A mostly helical and looped surface that mixes oily side chains with charges and exposed backbone poses a chemical problem: a binder must cover the nonpolar parts without stranding polar groups away from water. Here that surface belongs to 2-amino-4-hydroxy-6-hydroxymethyldihydropteridine diphosphokinase from Gammaproteobacteria, and its partner is a 79-residue minibinder. All structures are modelled, so every effect on binding is a prediction rather than a measurement.

Target sequence: MRVYLGLGSNIERERNLCAGLDALQQLFGELHCSPVFESAPVGIRSGPFFNLVVAVECALPLAELDQRLKAIEAANGRYAEDRRGLPLDIDVLLYGEQVGEFDGLLLPRAEILRNAFVLWPLALLAPDVLHPQVQQPFAELWAQARIDQQLAPVAFAWQGRQLTPAALLAD

Starting binder: MSSSSGSSSEEEEEYFAKAIIKLKLMKKIMKYARKAAAAGKLSKEQEKRVKEFFRMPLEENMKEYEGLLEELKRLLKRR

Predicted complex (target, then binder):
Amino acid sequence: MRVYLGLGSNIERERNLCAGLDALQQLFGELHCSPVFESAPVGIRSGPFFNLVVAVECALPLAELDQRLKAIEAANGRYAEDRRGLPLDIDVLLYGEQVGEFDGLLLPRAEILRNAFVLWPLALLAPDVLHPQVQQPFAELWAQARIDQQLAPVAFAWQGRQLTPAALLAD
Amino acid sequence: MSSSSGSSSEEEEEYFAKAIIKLKLMKKIMKYARKAAAAGKLSKEQEKRVKEFFRMPLEENMKEYEGLLEELKRLLKRR
Repeated sequence: MRVYLGLGSNIERERNLCAGLDALQQLFGELHCSPVFESAPVGIRSGPFFNLVVAVECALPLAELDQRLKAIEAANGRYAEDRRGLPLDIDVLLYGEQVGEFDGLLLPRAEILRNAFVLWPLALLAPDVLHPQVQQPFAELWAQARIDQQLAPVAFAWQGRQLTPAALLAD
Repeated sequence: MSSSSGSSSEEEEEYFAKAIIKLKLMKKIMKYARKAAAAGKLSKEQEKRVKEFFRMPLEENMKEYEGLLEELKRLLKRR
């Protein structure tokens, strides 16, 4: 099953995202990571986020995937009482082509079409993939989007490699 | 044990370079198509062509995408 995950962090962002990516790599093996973006927070009072989208091949049922992702978030202090932000947030954006509510998860995730910090990285990672409900490629959805949110690509290294290509940073 | 990282990084750079070009070109096409439509300069045939282009893979249709962009620019300059 091809699965797309949205990752975000607004505190110790490089360290927490890298820890999340390491855990996902251990769980799934090869990760296909989008460029990383800095975004203003939406719907909460916080510092700015780093966001990216990751594609994986997943053999887990959706409910087990959700449990494993929550465990990774917990290991990074998501639920600590003394945390000062959102250390690591991992959301299931797409689980294959499934549409509907499954085990309390609404798929495709509504934020794909509402938030530039999801749609832009997703459209870069998978420009020709169709949104399973609206049946349009993510590149087309991004081209049509009129989202008024501040968002910029940022340099980000993981395991000694730059996830955000220089071409995107030069813009 | 570090050699594989370098090759994978170069392949990712090429992949995203193509994706960046595609998204920029598609956004420009939408921008000029909306302007032409607002000015009443976009025929029904041209509207249909714009919608159909976004369903075509960029890599196989780059010249058609660029041609559409230039056509839309010419429509806006025709005054």

Each trial mutates the template, the best binder so far, and is compared with it.

## Trial 1: Ser9

Binder Ser9, in helix 1, only grazes target Arg161. Is there any binding penalty from p.Ser9Glu?

Result: None is predicted, and no bonus either, so the template stays. Glu9 could in principle pair with arginine, but it finds no lasting partner.

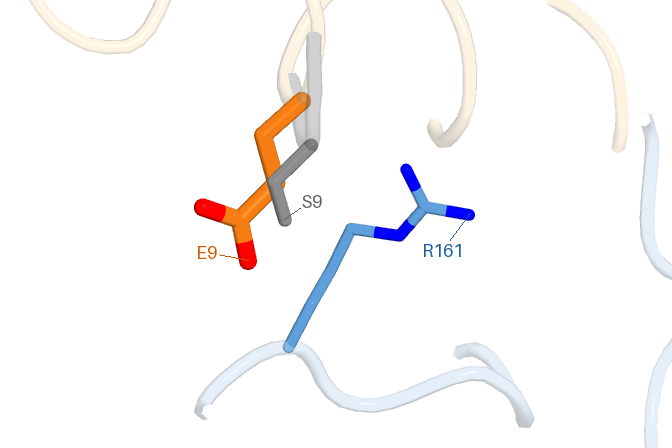
Close-up of p.Ser9Glu, with the old side chain gray, the new one orange and target Arg161 blue. Throughout, dashed lines are the polar contacts of just the one model drawn; some don't hold up in repeat predictions, and the text doesn't count them.

## Trial 2: Ile20 and Lys27

In binder helix 1, Ile20 rests on target Ala167 and Leu168, while Lys27 lies against target Trp142 and Ala143 and hydrogen-bonds to the Trp142 backbone. What happens to binding with p.Ile20Tyr and p.Lys27Phe?

Result: Predicted binding is roughly unchanged, and neither mutation is kept. Tyr20 meets target Trp120, Pro153 and Leu168. Phe27 retains both neighbours but loses the hydrogen bond. Gains and losses may cancel.

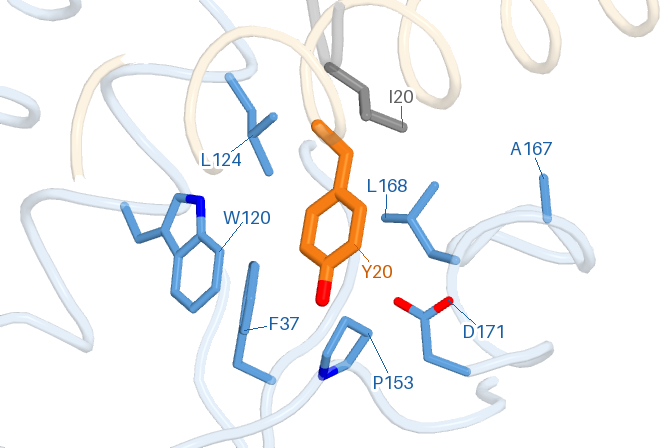
The p.Ile20Tyr site, with target residues including Trp120, Pro153, Ala167 and Leu168.

## Trial 3: Lys27

Binder Lys27 spans target Trp142 and Ala143 and makes a backbone hydrogen bond. What happens to binding when the binder carries p.Lys27Trp?

Result: Modelled binding deteriorates sharply, so lysine stays. Trp27 merely brushes target Ala143, giving up both bond and packing. Its double ring may be too bulky for a space that accepted phenylalanine.

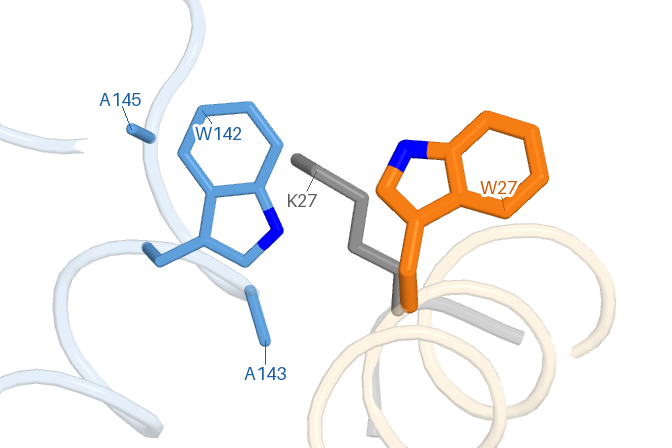
The p.Lys27Trp site, beside target Trp142, Ala143 and Ala145.

## Trial 4: Tyr15

Binder Tyr15, in helix 1, leans on target Leu125 and hydrogen-bonds to its backbone. Is complex formation favoured or disfavoured by p.Tyr15Val?

Result: Disfavoured in the prediction, and tyrosine stays. Val15 makes no stable contact, probably because it is too short and lacks a hydroxyl.

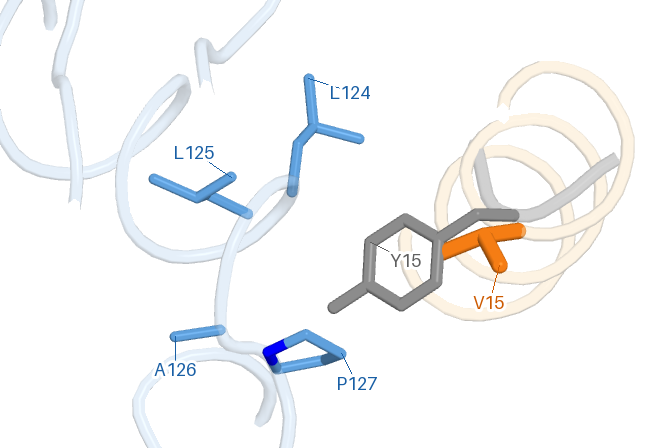
The p.Tyr15Val site, with target Leu124 through Pro127.

## Trial 5: Phe16

Binder Phe16, in helix 1, nestles among target Ser34, Pro35, Leu124, Leu125 and Pro165. How would you rate p.Phe16Pro for binding?

Result: Very harmful, by prediction, and it is discarded. Pro16 only skims target Pro165. Removing the ring likely uncovers this largely nonpolar patch, and proline may also distort the helix.

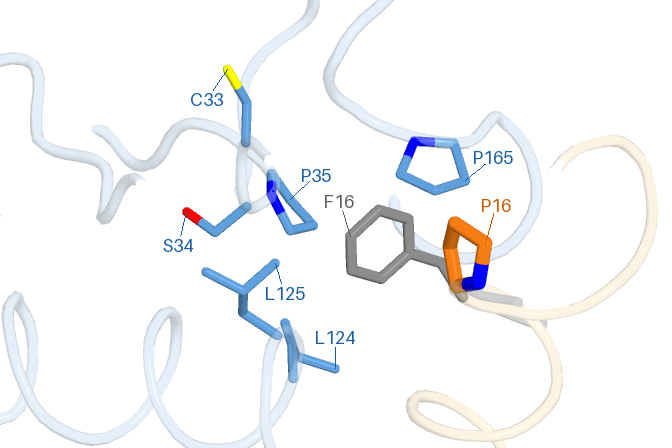
The p.Phe16Pro site, with target residues including Pro35, Leu124, Leu125 and Pro165.

## Trial 6: Arg34

Binder Arg34, in helix 1, touches target Gln144 and Arg146 and hydrogen-bonds to the Gln144 backbone. Does p.Arg34Gln bring a binding penalty?

Result: Neither penalty nor bonus is computed, and the template stands. Gln34 has no persistent contact. Relief of the repulsion between the two arginines may offset the lost interactions.

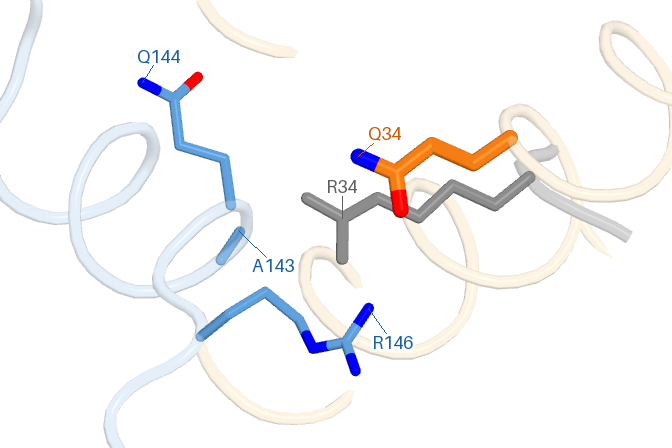
The p.Arg34Gln site, near target Ala143, Gln144 and Arg146.

## Trial 7: Glu12 and Leu23

In binder helix 1, Glu12 forms a salt bridge with target Arg161, and Leu23 sits among target Ala123, Leu124, Ala139 and Trp142. What happens to binding with p.Glu12Gln and p.Leu23His?

Result: It is predicted to get much weaker, and both are dropped. Gln12 loses the bridge and grazes target Cys33, while His23 keeps only target Trp142. Binder Lys27 also loses its hydrogen bond. Polar histidine probably suits this oily pocket poorly, though the trial cannot apportion the damage.

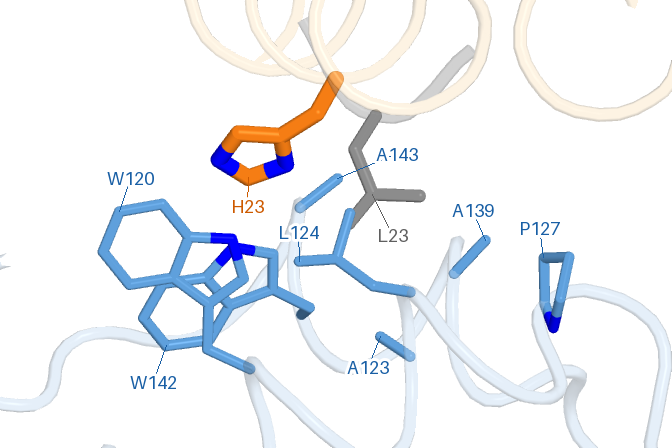
The p.Leu23His site, with target residues including Ala123, Leu124, Ala139 and Trp142.

## Trial 8: Lys24 and Phe54

Binder Lys24, in helix 1, pairs with target Asp171, and binder Phe54, in helix 2, lies against target Glu140. How does binding respond when the binder carries p.Lys24Glu and p.Phe54Leu?

Result: Binding is expected to deteriorate, so neither is kept. Leu54 still meets target Glu140, but Glu24 loses the salt bridge. Charge reversal is a plausible cause, although the smaller leucine may contribute.

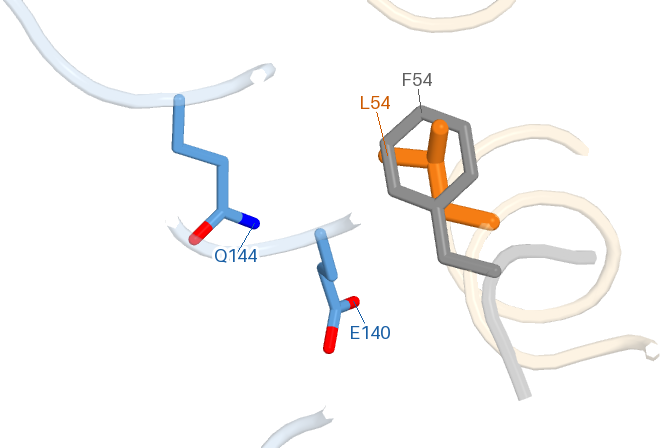
The p.Phe54Leu site, beside target Glu140 and Gln144.

## Trial 9: Met62

Binder Met62, in helix 3, has no regular target contact. Does p.Met62Lys favour or disfavour complex formation?

Result: Neither; predicted formation is about the same, and methionine stays. Lys62 also lies clear of the target, which probably explains the indifference.

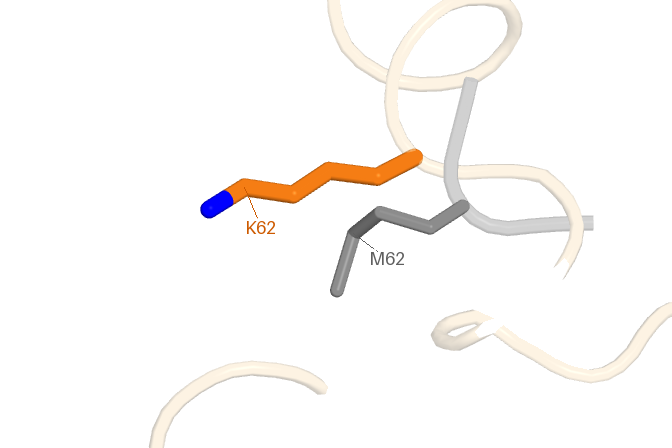
The p.Met62Lys site, with no target residue close enough to draw.

## Trial 10: Phe16 and Arg34

Binder Phe16 covers the patch around target Pro35 and Leu124, and binder Arg34 meets target Gln144 and Arg146. How do p.Phe16Asn and p.Arg34Phe rate together?

Result: Severely harmful to predicted binding, and both are rejected. The complex cannot be modelled reliably, so new contacts are unknown. Given trials 5 and 6, losing the Phe16 ring is the likelier cause.

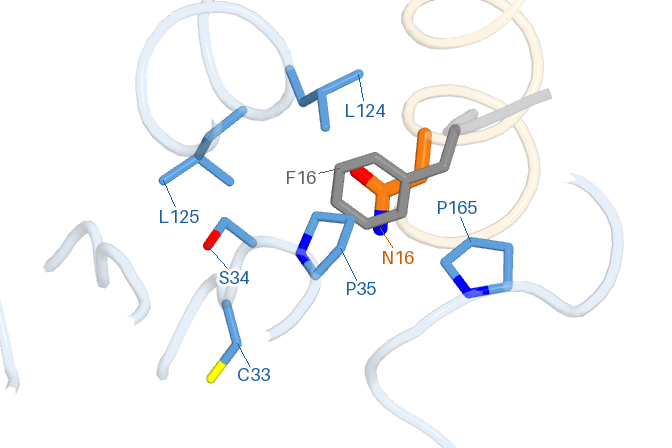
The p.Phe16Asn site, with target residues including Pro35, Leu124, Leu125 and Pro165.

## Trial 11: Gly6

Gly6, in the binder's N-terminal loop, has no stable target contact. Any binding penalty from p.Gly6Trp?

Result: None; the prediction is a bonus, and this design becomes the template. Trp6 settles against target His32. Its broad ring likely adds contact surface where glycine has no side chain to offer.

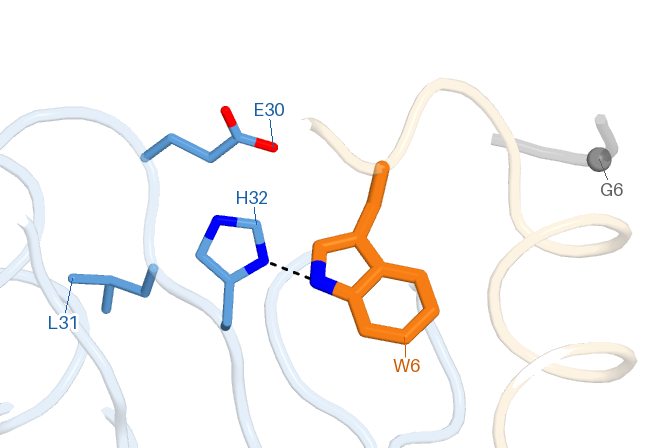
The p.Gly6Trp site near target Glu30, Leu31 and His32, with the old binder laid onto the new pose.

## Trial 12: Lys27 and Arg55

Binder Lys27 still engages target Trp142 and Ala143. Binder Arg55, in helix 2, touches target Pro137 and hydrogen-bonds to the backbone of target Gln135. What happens to binding with p.Lys27Ile and p.Arg55Phe?

Result: Computed binding gets weaker, and neither is retained. Ile27 keeps only target Ala143, while Phe55 meets target Leu130 and Pro137. Neither side chain can donate a hydrogen bond, and the new packing apparently fails to compensate.

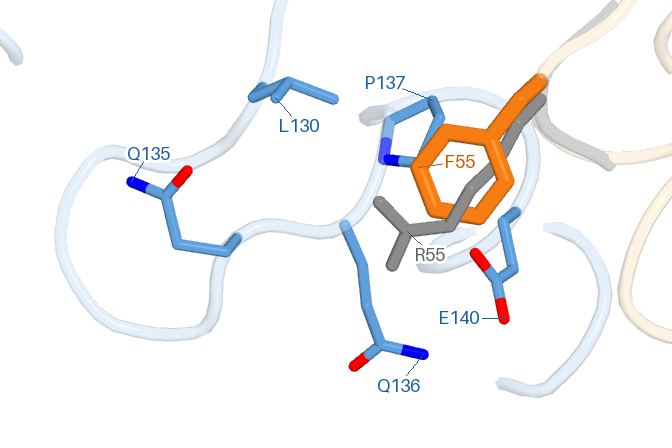
The p.Arg55Phe site, with target residues including Leu130, Gln135 and Pro137.

## Trial 13: Lys27 and Arg34

Binder Lys27 and Arg34 hydrogen-bond to the target backbone at Trp142 and Gln144, respectively. What happens to binding when the binder carries p.Lys27Arg and p.Arg34Val?

Result: Predicted binding deteriorates greatly, so the template holds. Arg27 touches target Trp142 and Ala143 without the hydrogen bond, and Val34 loses contact. Positive charge at position 27 may not be enough without lysine's geometry, but neither mutation is tested alone.

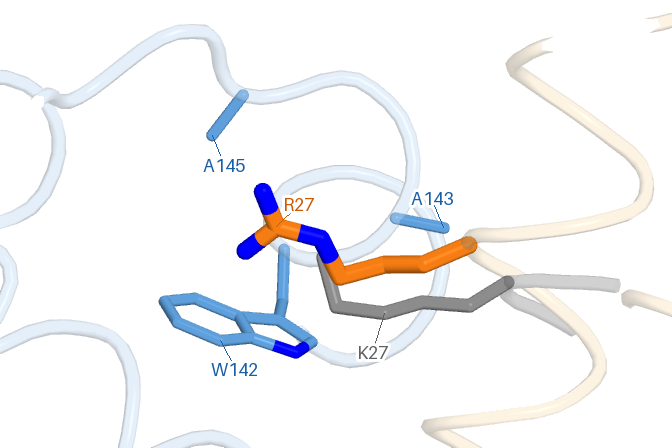
The p.Lys27Arg site, beside target Trp142, Ala143 and Ala145.

## Trial 14: Glu12

Binder Glu12 forms a salt bridge with target Arg161. Is complex formation favoured or disfavoured by p.Glu12Leu?

Result: Disfavoured, as modelled, and glutamate stays. Leu12 reaches target Leu163 and Pro165, and binder Glu13 gains contacts with target Pro165 and Ala166. These seem not to repay the lost charge pair.

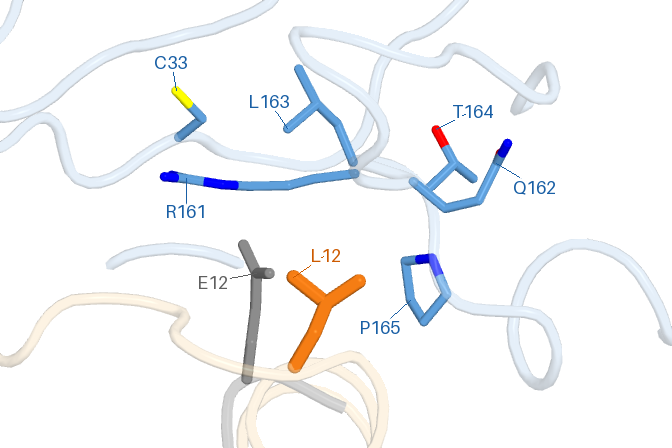
The p.Glu12Leu site, with target residues including Arg161, Leu163 and Pro165.

## Trial 15: Ser4 and Leu76

Neither Ser4, in the binder's N-terminal loop, nor Leu76, in its helix 3, consistently touches the target. How would you rate p.Ser4Pro with p.Leu76Ala?

Result: Beneficial to predicted binding, and both are kept. Pro4 lies against target His32 and Leu125, while Ala76 makes no lasting contact. Binder Trp6 now also touches target Leu125 and forms a backbone hydrogen bond with target His32. Proline may steady the loop, though a contribution from Ala76 cannot be excluded.

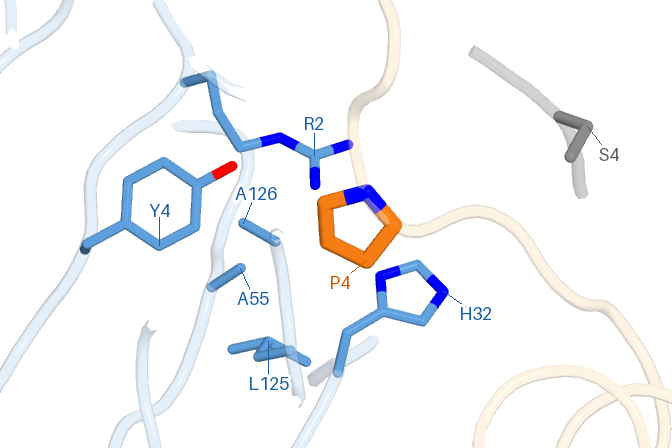
The p.Ser4Pro site, with target residues including His32 and Leu125 and the old binder laid onto the new pose.

## What the target wants

The best design carries p.Ser4Pro, p.Gly6Trp and p.Leu76Ala. It is predicted to bind better than the starting binder, and its interface is modelled with confidence.

Final binder: MSSPSWSSSEEEEEYFAKAIIKLKLMKKIMKYARKAAAAGKLSKEQEKRVKEFFRMPLEENMKEYEGLLEELKRLAKRR

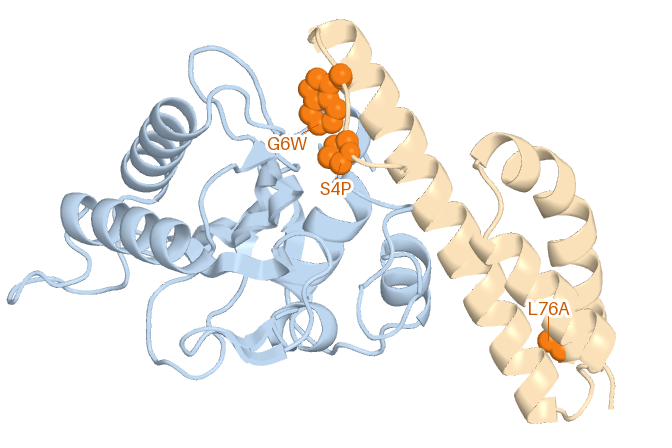
The final complex, with the target pale blue, the binder pale orange and side chains that differ from the start as orange spheres.

The predictions favour a nonpolar face on binder helix 1: aromatic Phe16 over target Pro35, Leu124 and Leu125, and probably aliphatic Leu23 against target Ala123 and Trp142. Beside them, they favour side chains that both pack and hydrogen-bond to the target backbone, as binder Tyr15 and Lys27 do. In the binder's N-terminal loop, Trp6 and probably Pro4 usefully extend the interface to target His32.

Acidic Glu12 and, less certainly, basic Lys24 and Arg55 are also preferred on the binder, although the salt bridges of the first two are absent from the final model. Binder positions 9, 34 and 62 each tolerate the polar replacement tried. The predictions argue against removing the rings at binder positions 15 and 16, placing tryptophan at 27, or trading the charge at 12 for nonpolar contact.